# Fitting a helical minibinder to an aromatic site on a YugN-like protein

The chemical problem at this site was how to cover exposed tryptophan and phenylalanine rings while accommodating the charged side chains and backbone groups among them. The target was a YugN-like family protein from Paenibacillus, possibly a single domain of it, and the binder was an 85-residue helical minibinder. All structures and outcomes here were computed rather than measured, and real binding may differ.

Target sequence: MIIENSGLEGKTSDLAHLDESTHKLGFVRWQWEYYRATYDLKLEDRSNQAEYFLRINTRAIEGRLESPHAVLQIESVYIGRATFPHGMEYESPIPKPILNTATQRLQDLKALLD

Starting binder: MSLKEQMFELGKEYMEKTIKALEEGLSDEEEMEKIADVLRRMSEVAKKMSKEELLEAMRAVSRQYFGHPKAIDSFNIAGIALLNQ

The two are predicted to dock like this:
């Protein structure tokens, strides 16, 4: 599921500041290619015994992801269900409490980046 | 071997087995049978590591396997579970 209108789309930050801001909120950064990274936050639904991940997709628009001074741009925000061992899928419905938690974390991140 | 080096080698083993299982079209159950032992060994090593050390080792593994997004996704989910155990 794509989360539209998060207020994060298009925002830029250097890697060090983005890492610090996302780390405070419990995100973990993963790199998939030389210029693309995601920031992932695990969200558990204990009532369904399901795990969801809030995923912030970014791209380095200046420098390299190995540099704390690289400039990253937030491109999109997704939320998906964890399917082990295959990873994330985005077709499952997202429970309202999980979506509310994700929305709050995105607003908290926006405030840190402003 | 240091704990970071042990985790790096175990992470590569996890990735190689996951990539092979995906290429062979194994079911979820069959894939779990192939990776259960390495995942158990990763859990044992991770319990002895700081979160910073674990993240560093796992990120180093992921960098070796760019081009394998499904395997990296599997590894990342396992890694977050290890961070929270």
């Amino acid at each position: 599921m794509i989360i539209e209108n998060s207020g994060l789309e298009g925002k830029t930050s250097d890697l060090a500041h983005l890492d610090e801001s996302t780390h405070k909120l419990g995100f973990v950064r993963w790199q998939w290619e030389y210029y693309r990274a995601t920031y992932d936050l695990k969200l558990e639904d204990r009532s369904n015994q399901a795990e969801y991940f809030l995923r912030i997709n970014t791209r380095a628009i200046e420098g390299r992801l190995e540099s704390p001074h690289a400039v990253l741009q937030i491109e999109s925000v997704y939320i998906g269900r964890a399917t082990f061992p295959h990873g994330m899928e985005y077709e499952s419905p997202i429970p309202k409490p999980i979506l509310n938690t994700a929305t709050q974390r995105l607003q908290d991140l926006k405030a840190l980046l402003d | 071997m240091s704990l970071k080096e042990q985790m790096f080698e175990l992470g590569k083993e996890y990735m190689e087995k996951t990539i092979k299982a995906l290429e062979e079209g194994l079911s979820d159950e069959e894939e779990m049978e192939k990776i259960a032992d390495v995942l158990r060994r990763m859990s044992e090593v991770a319990k002895k590591m700081s979160k910073e050390e674990l993240l560093e080792a796992m990120r180093a593994v992921s960098r070796q396997y760019f081009g394998h997004p499904k395997a990296i996704d599997s590894f990342n989910i396992a890694g977050i579970a290890l961070l929270n155990q």

Binder helix 3 and the loop after it faced the target's R29–Y34 stretch, helix 2 met its F84–H86 segment, and helix 4 lay across the sheet. Each mutant was made from the working design, the best so far, and compared with it.

## The R29–Y34 stretch and the neighboring sheet

Consider R59Q, in helix 3. The binder's arginine hydrogen-bonded to the backbone of target R29, although this put two positive charges close together. Relative to the working design, the predicted affinity was lowered. The mutant had no reliable pose to inspect, but arginine's reach to that backbone was probably worth more than the repulsion cost.

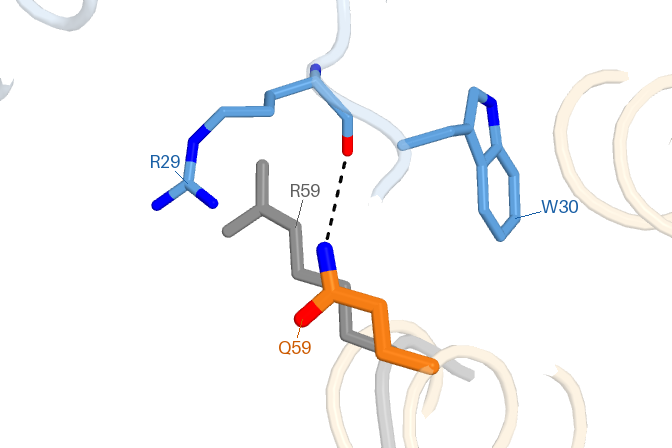
R59Q near target R29 and W30, with the old side chain gray, the new one orange and target residues blue. These views use one predicted model apiece and draw its polar contacts as dashes; the discussion ignores those that don't recur across predictions.

F66R changed the binder's loop phenylalanine, which lay against target Q31, W32, E33 and Y34. Predicted binding stayed put. The arginine kept only W32, and other contacts shifted: binder L22 reached target H86 and binder I80 reached target V28, while binder D28 left P85 and H86 and binder E31 left P85. The ring's broad coverage seemed dispensable, or was offset by this rearrangement.

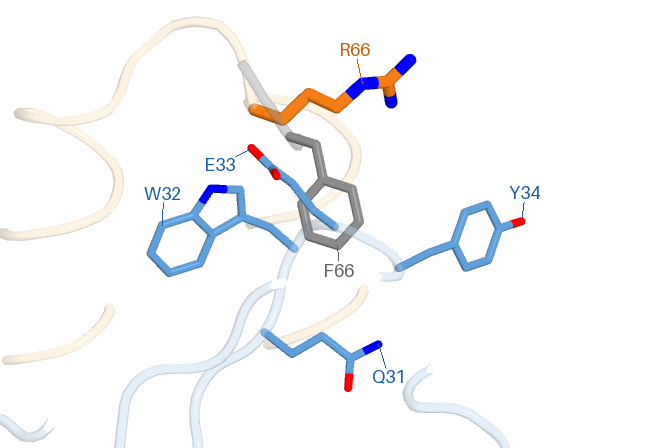
F66R beside target Q31, W32, E33 and Y34.

The L83I mutant altered a helix 4 leucine that rested on target V28, and it brought no predicted gain or loss. Isoleucine made no consistent contact with the target, suggesting that this peripheral touch contributed little.

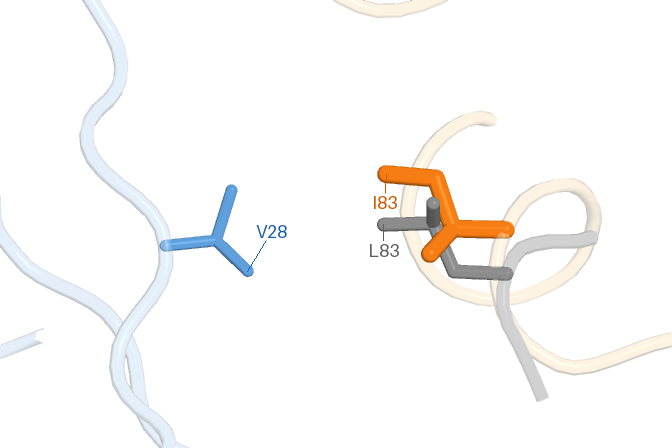
L83I beside target V28.

Next came I80V, which shortened a binder side chain lying on target W30, K42 and F53. The computed affinity was neither raised nor lowered. Valine gave up W30 but held K42 and F53, so a smaller hydrophobic group apparently sufficed.

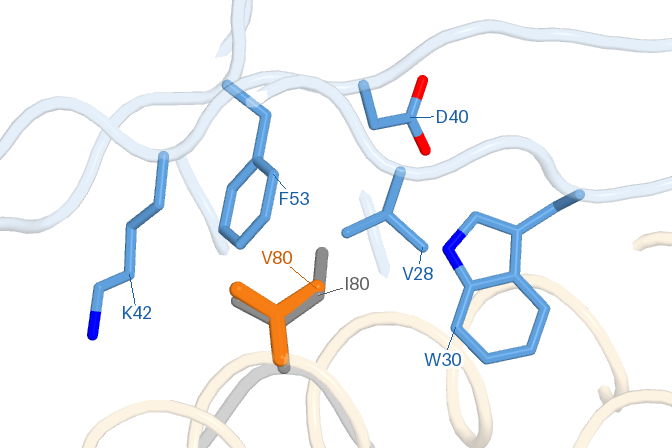
I80V among target V28, W30, D40, K42 and F53.

F66K again replaced the binder ring that covered target Q31 through Y34, and modelled binding held level. Lysine only grazed W32. Binder L22, A36 and R63 picked up target H86, F84 and W32, respectively, while binder D28 and E31 lost the same contacts as in F66R. The two mutants together suggested that this position did not need an aromatic.

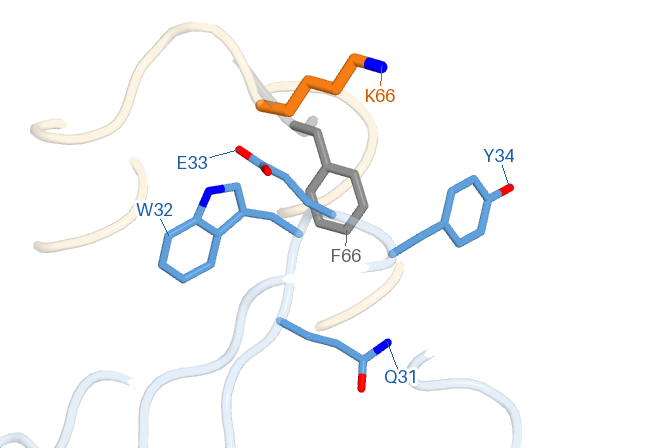
F66K beside target Q31, W32, E33 and Y34.

## Helices 2 and 3

The I35L mutant, which changed a helix 2 residue sitting on target F84, was predicted to bind no better and no worse. Leucine left F84 and just brushed P85. Binder M32 and L39 also covered F84 in the working design, which may explain the tolerance.

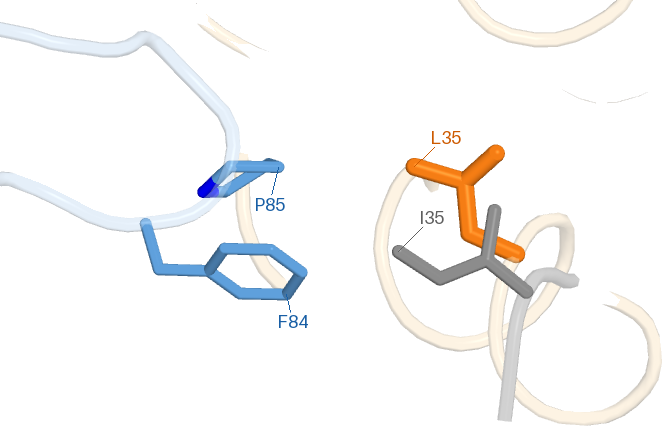
I35L near target F84 and P85.

Consider R63E, a charge reversal at the binder arginine that formed a salt bridge with target E66. The predicted affinity fell, and the binder could not be placed with confidence. The likely cost was exchanging an attractive pair for two neighboring carboxylates.

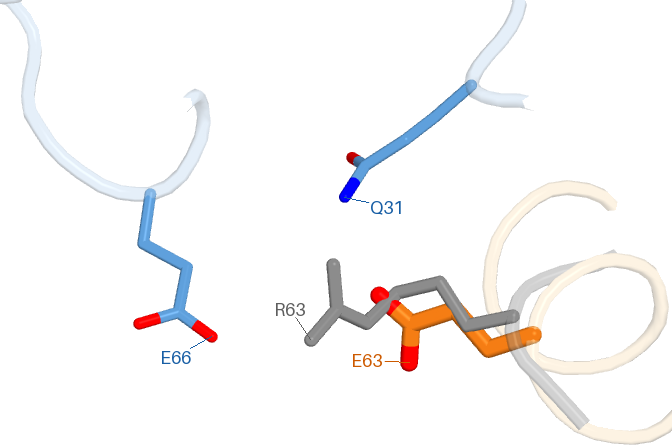
R63E near target Q31 and E66.

R59A cut the binder arginine that bonded to the backbone of target R29 down to a methyl group. Computed binding went down sharply, again with no dependable pose. Alanine has neither a side-chain donor nor much length, whereas glutamine retains some of each, which could explain why this loss was larger.

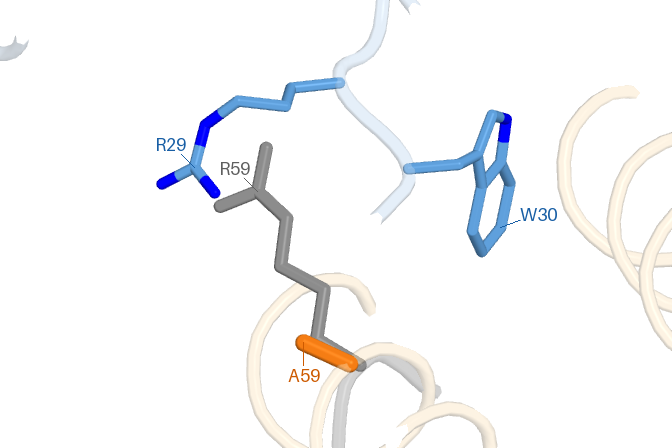
R59A near target R29 and W30.

The R59I+I72K mutant replaced that same arginine along with a helix 4 isoleucine that lay on target W32. It was discarded, with far weaker predicted binding and no convincing pose. Isoleucine could not supply the hydrogen bond, and lysine put a charge where a hydrocarbon had met the indole. Since changing binder R59 alone had already been costly, the effect of I72K remained unknown.

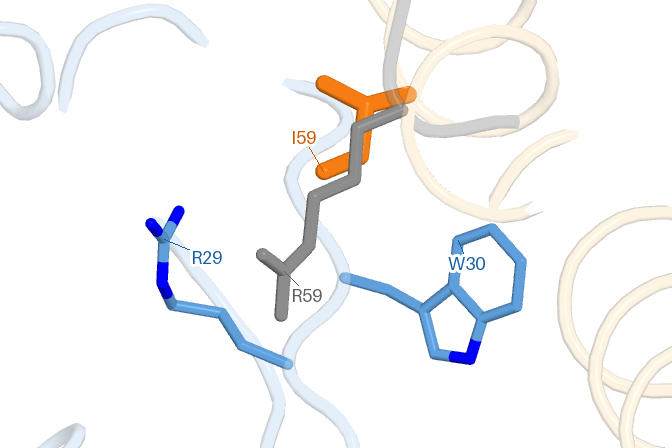
R59I near target R29 and W30.

Take L55K, at a helix 3 leucine in contact with target W30. The expected affinity was lowered, and the pose was uncertain. A flexible, charged lysine was probably a poor substitute for a compact hydrophobic group against that ring.

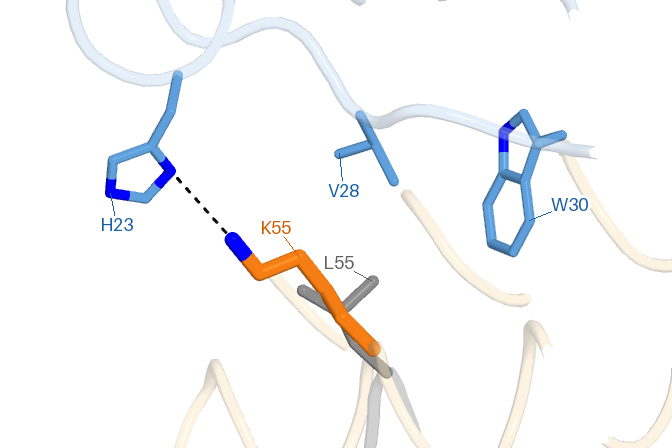
L55K near target H23, V28 and W30.

## The P85–H86 loop and the tryptophans

S74V changed the helix 4 serine that hydrogen-bonded to the backbone of target P85. Predicted binding dropped steeply, and no trustworthy pose emerged. Valine lacks the hydroxyl and adds a branch, so it may have left the carbonyl without a partner while also crowding the loop.

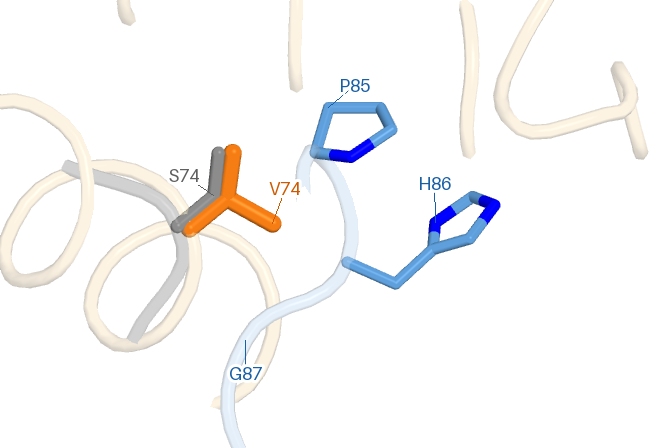
S74V, laid onto the earlier design's pose, near target P85, H86 and G87.

The E31H+R63M mutant changed two binder charges. E31 had touched target P85 and hydrogen-bonded to H86, and R63 had paired with target E66. This was a keeper, predicted to bind better, and it became the working design.

Binder H31 kept the P85 contact and the hydrogen bond while also packing against H86, and binder M63 spread over target W32, E33 and Y34. Binder L22 and the backbone of L26 engaged H86, and binder S62 met W32. Meanwhile, binder F66 withdrew from Q31 and Y34, and binder P69 from W32. Better ring coverage plausibly accounted for the gain, though neither swap could be credited alone. The salt bridge was evidently not essential in this combination, so R63E may have suffered largely from the negative charge it introduced.

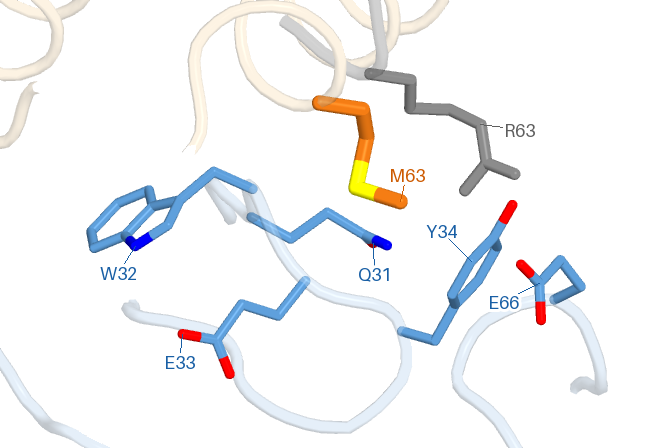
R63M near target Q31, W32, E33, Y34 and E66.

Consider N76H, at a helix 4 asparagine that touched target W30. The predicted affinity was raised, and the swap was carried forward. Histidine lay against the same tryptophan, while binder I80 gained target V28 and binder D73 lost target G87. An imidazole may offer the indole a broader, better-matched surface than an amide does, although the contacts alone did not establish this.

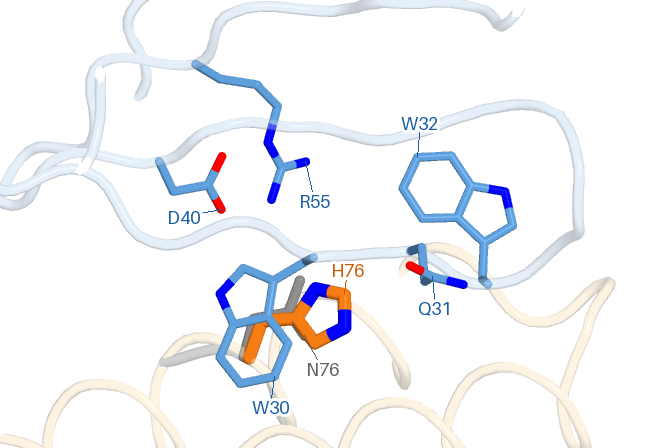
N76H among target W30, Q31, W32, D40 and R55.

## The sheet and its flanking loops

I77W enlarged a binder residue nestled among target F53, A82, F84, G87 and M88. Modelled binding stayed where it was, so isoleucine was retained. Tryptophan kept F53, A82 and F84, reached K42 and E51, and hydrogen-bonded to E51, but it lost G87 and M88. The new contacts seemed merely to compensate for the old.

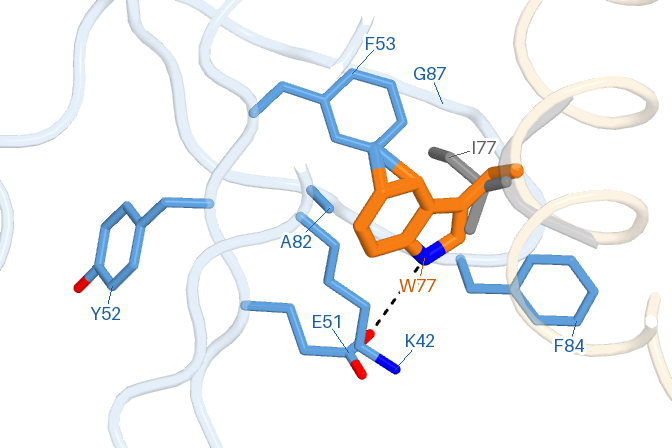
I77W among target K42, E51, Y52, F53, A82, F84 and G87.

The M63L+H76N mutant replaced the binder methionine on target W32, E33 and Y34 and reverted the histidine on target W30. It was dropped, being predicted to bind far worse. Leucine covered Q31, W32 and E33 but missed Y34, asparagine still touched W30, and binder I80 lost target V28. The reversion undid a known gain, and the shorter, branched leucine may have added to the loss, but its share was not isolated.

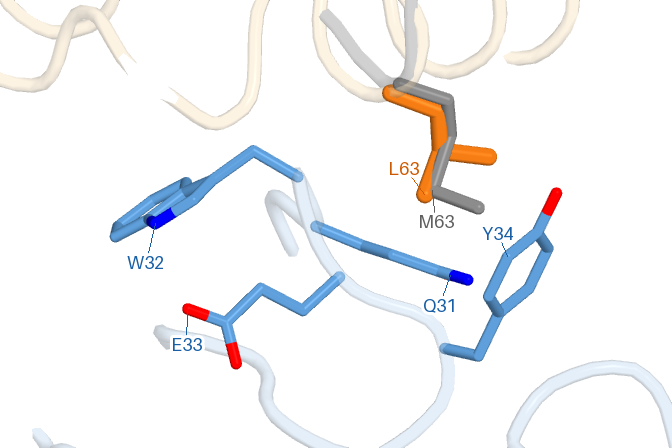
M63L beside target Q31, W32, E33 and Y34.

Now take H31L+M63R. Binder H31 had packed against target P85 and H86 and hydrogen-bonded to the latter, while binder M63 had covered W32 through Y34. The computed affinity fell a long way. Leucine preserved the packing without the hydrogen bond, and arginine touched only W32, without recovering its salt bridge. Either swap, or both, could have been responsible.

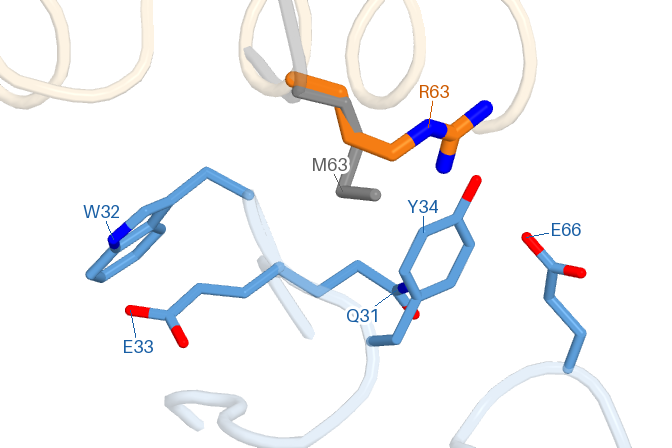
M63R near target Q31, W32, E33, Y34 and E66.

D28I replaced a helix 2 aspartate that touched target P85 and hydrogen-bonded to H86. Predicted binding went up substantially, and the mutant became the working design. Isoleucine packed against both rings, binder I35 gained P85, and binder D73 regained target G87. A carboxylate is costly to strip of water, and its hydrogen bond probably repaid less than hydrophobic cover of the proline and histidine did.

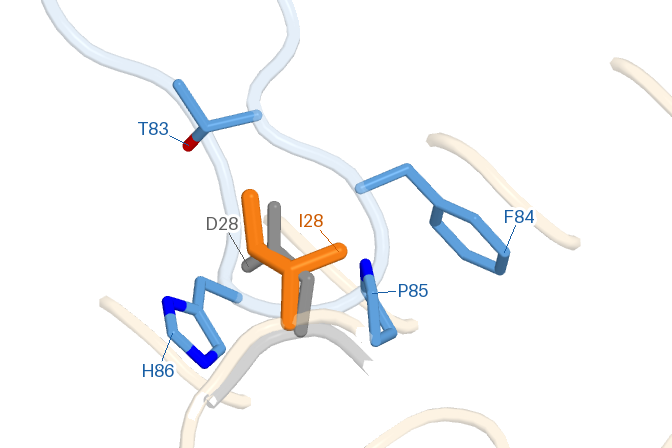
D28I beside target T83, F84, P85 and H86.

## What the target wants

The best design carried D28I+E31H+R63M+N76H. It was predicted to bind far better than the starting binder, with a confidently modelled interface.

Final binder: MSLKEQMFELGKEYMEKTIKALEEGLSIEEHMEKIADVLRRMSEVAKKMSKEELLEAMRAVSMQYFGHPKAIDSFHIAGIALLNQ

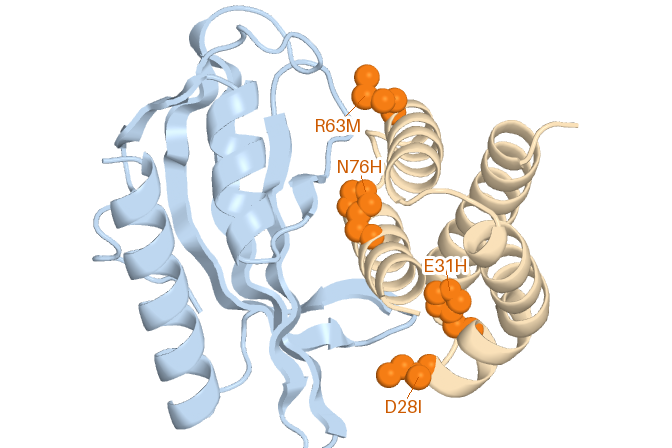
The final complex, with the target pale blue, the binder pale orange and the side chains that differ from the start shown as orange spheres.

The predictions favored close, mostly uncharged cover for the target's exposed rings. Against target P85 and H86, that meant hydrophobic isoleucine at binder position 28. Histidine at 31 was favored together with flexible methionine at 63, which lay over target W32 through Y34. Target W30 was best served by leucine at binder position 55 and histidine at 76. On the sheet, binder I77 and I80 supplied hydrophobic packing, with some latitude in size.

The predictions also favored keeping the polar groups that reached the target's backbone: binder R59 to target R29, and binder S74 to target P85. Binder D73 kept its salt bridge to target R55 in the final design, but was never tested.

The swaps to avoid were those that shortened binder R59, put valine at 74, or introduced lysine at 55 or glutamate at 63, along with the pairs M63L+H76N and H31L+M63R. Binder positions 35, 66 and 83 tolerated the swaps tried, but none of those improved predicted binding.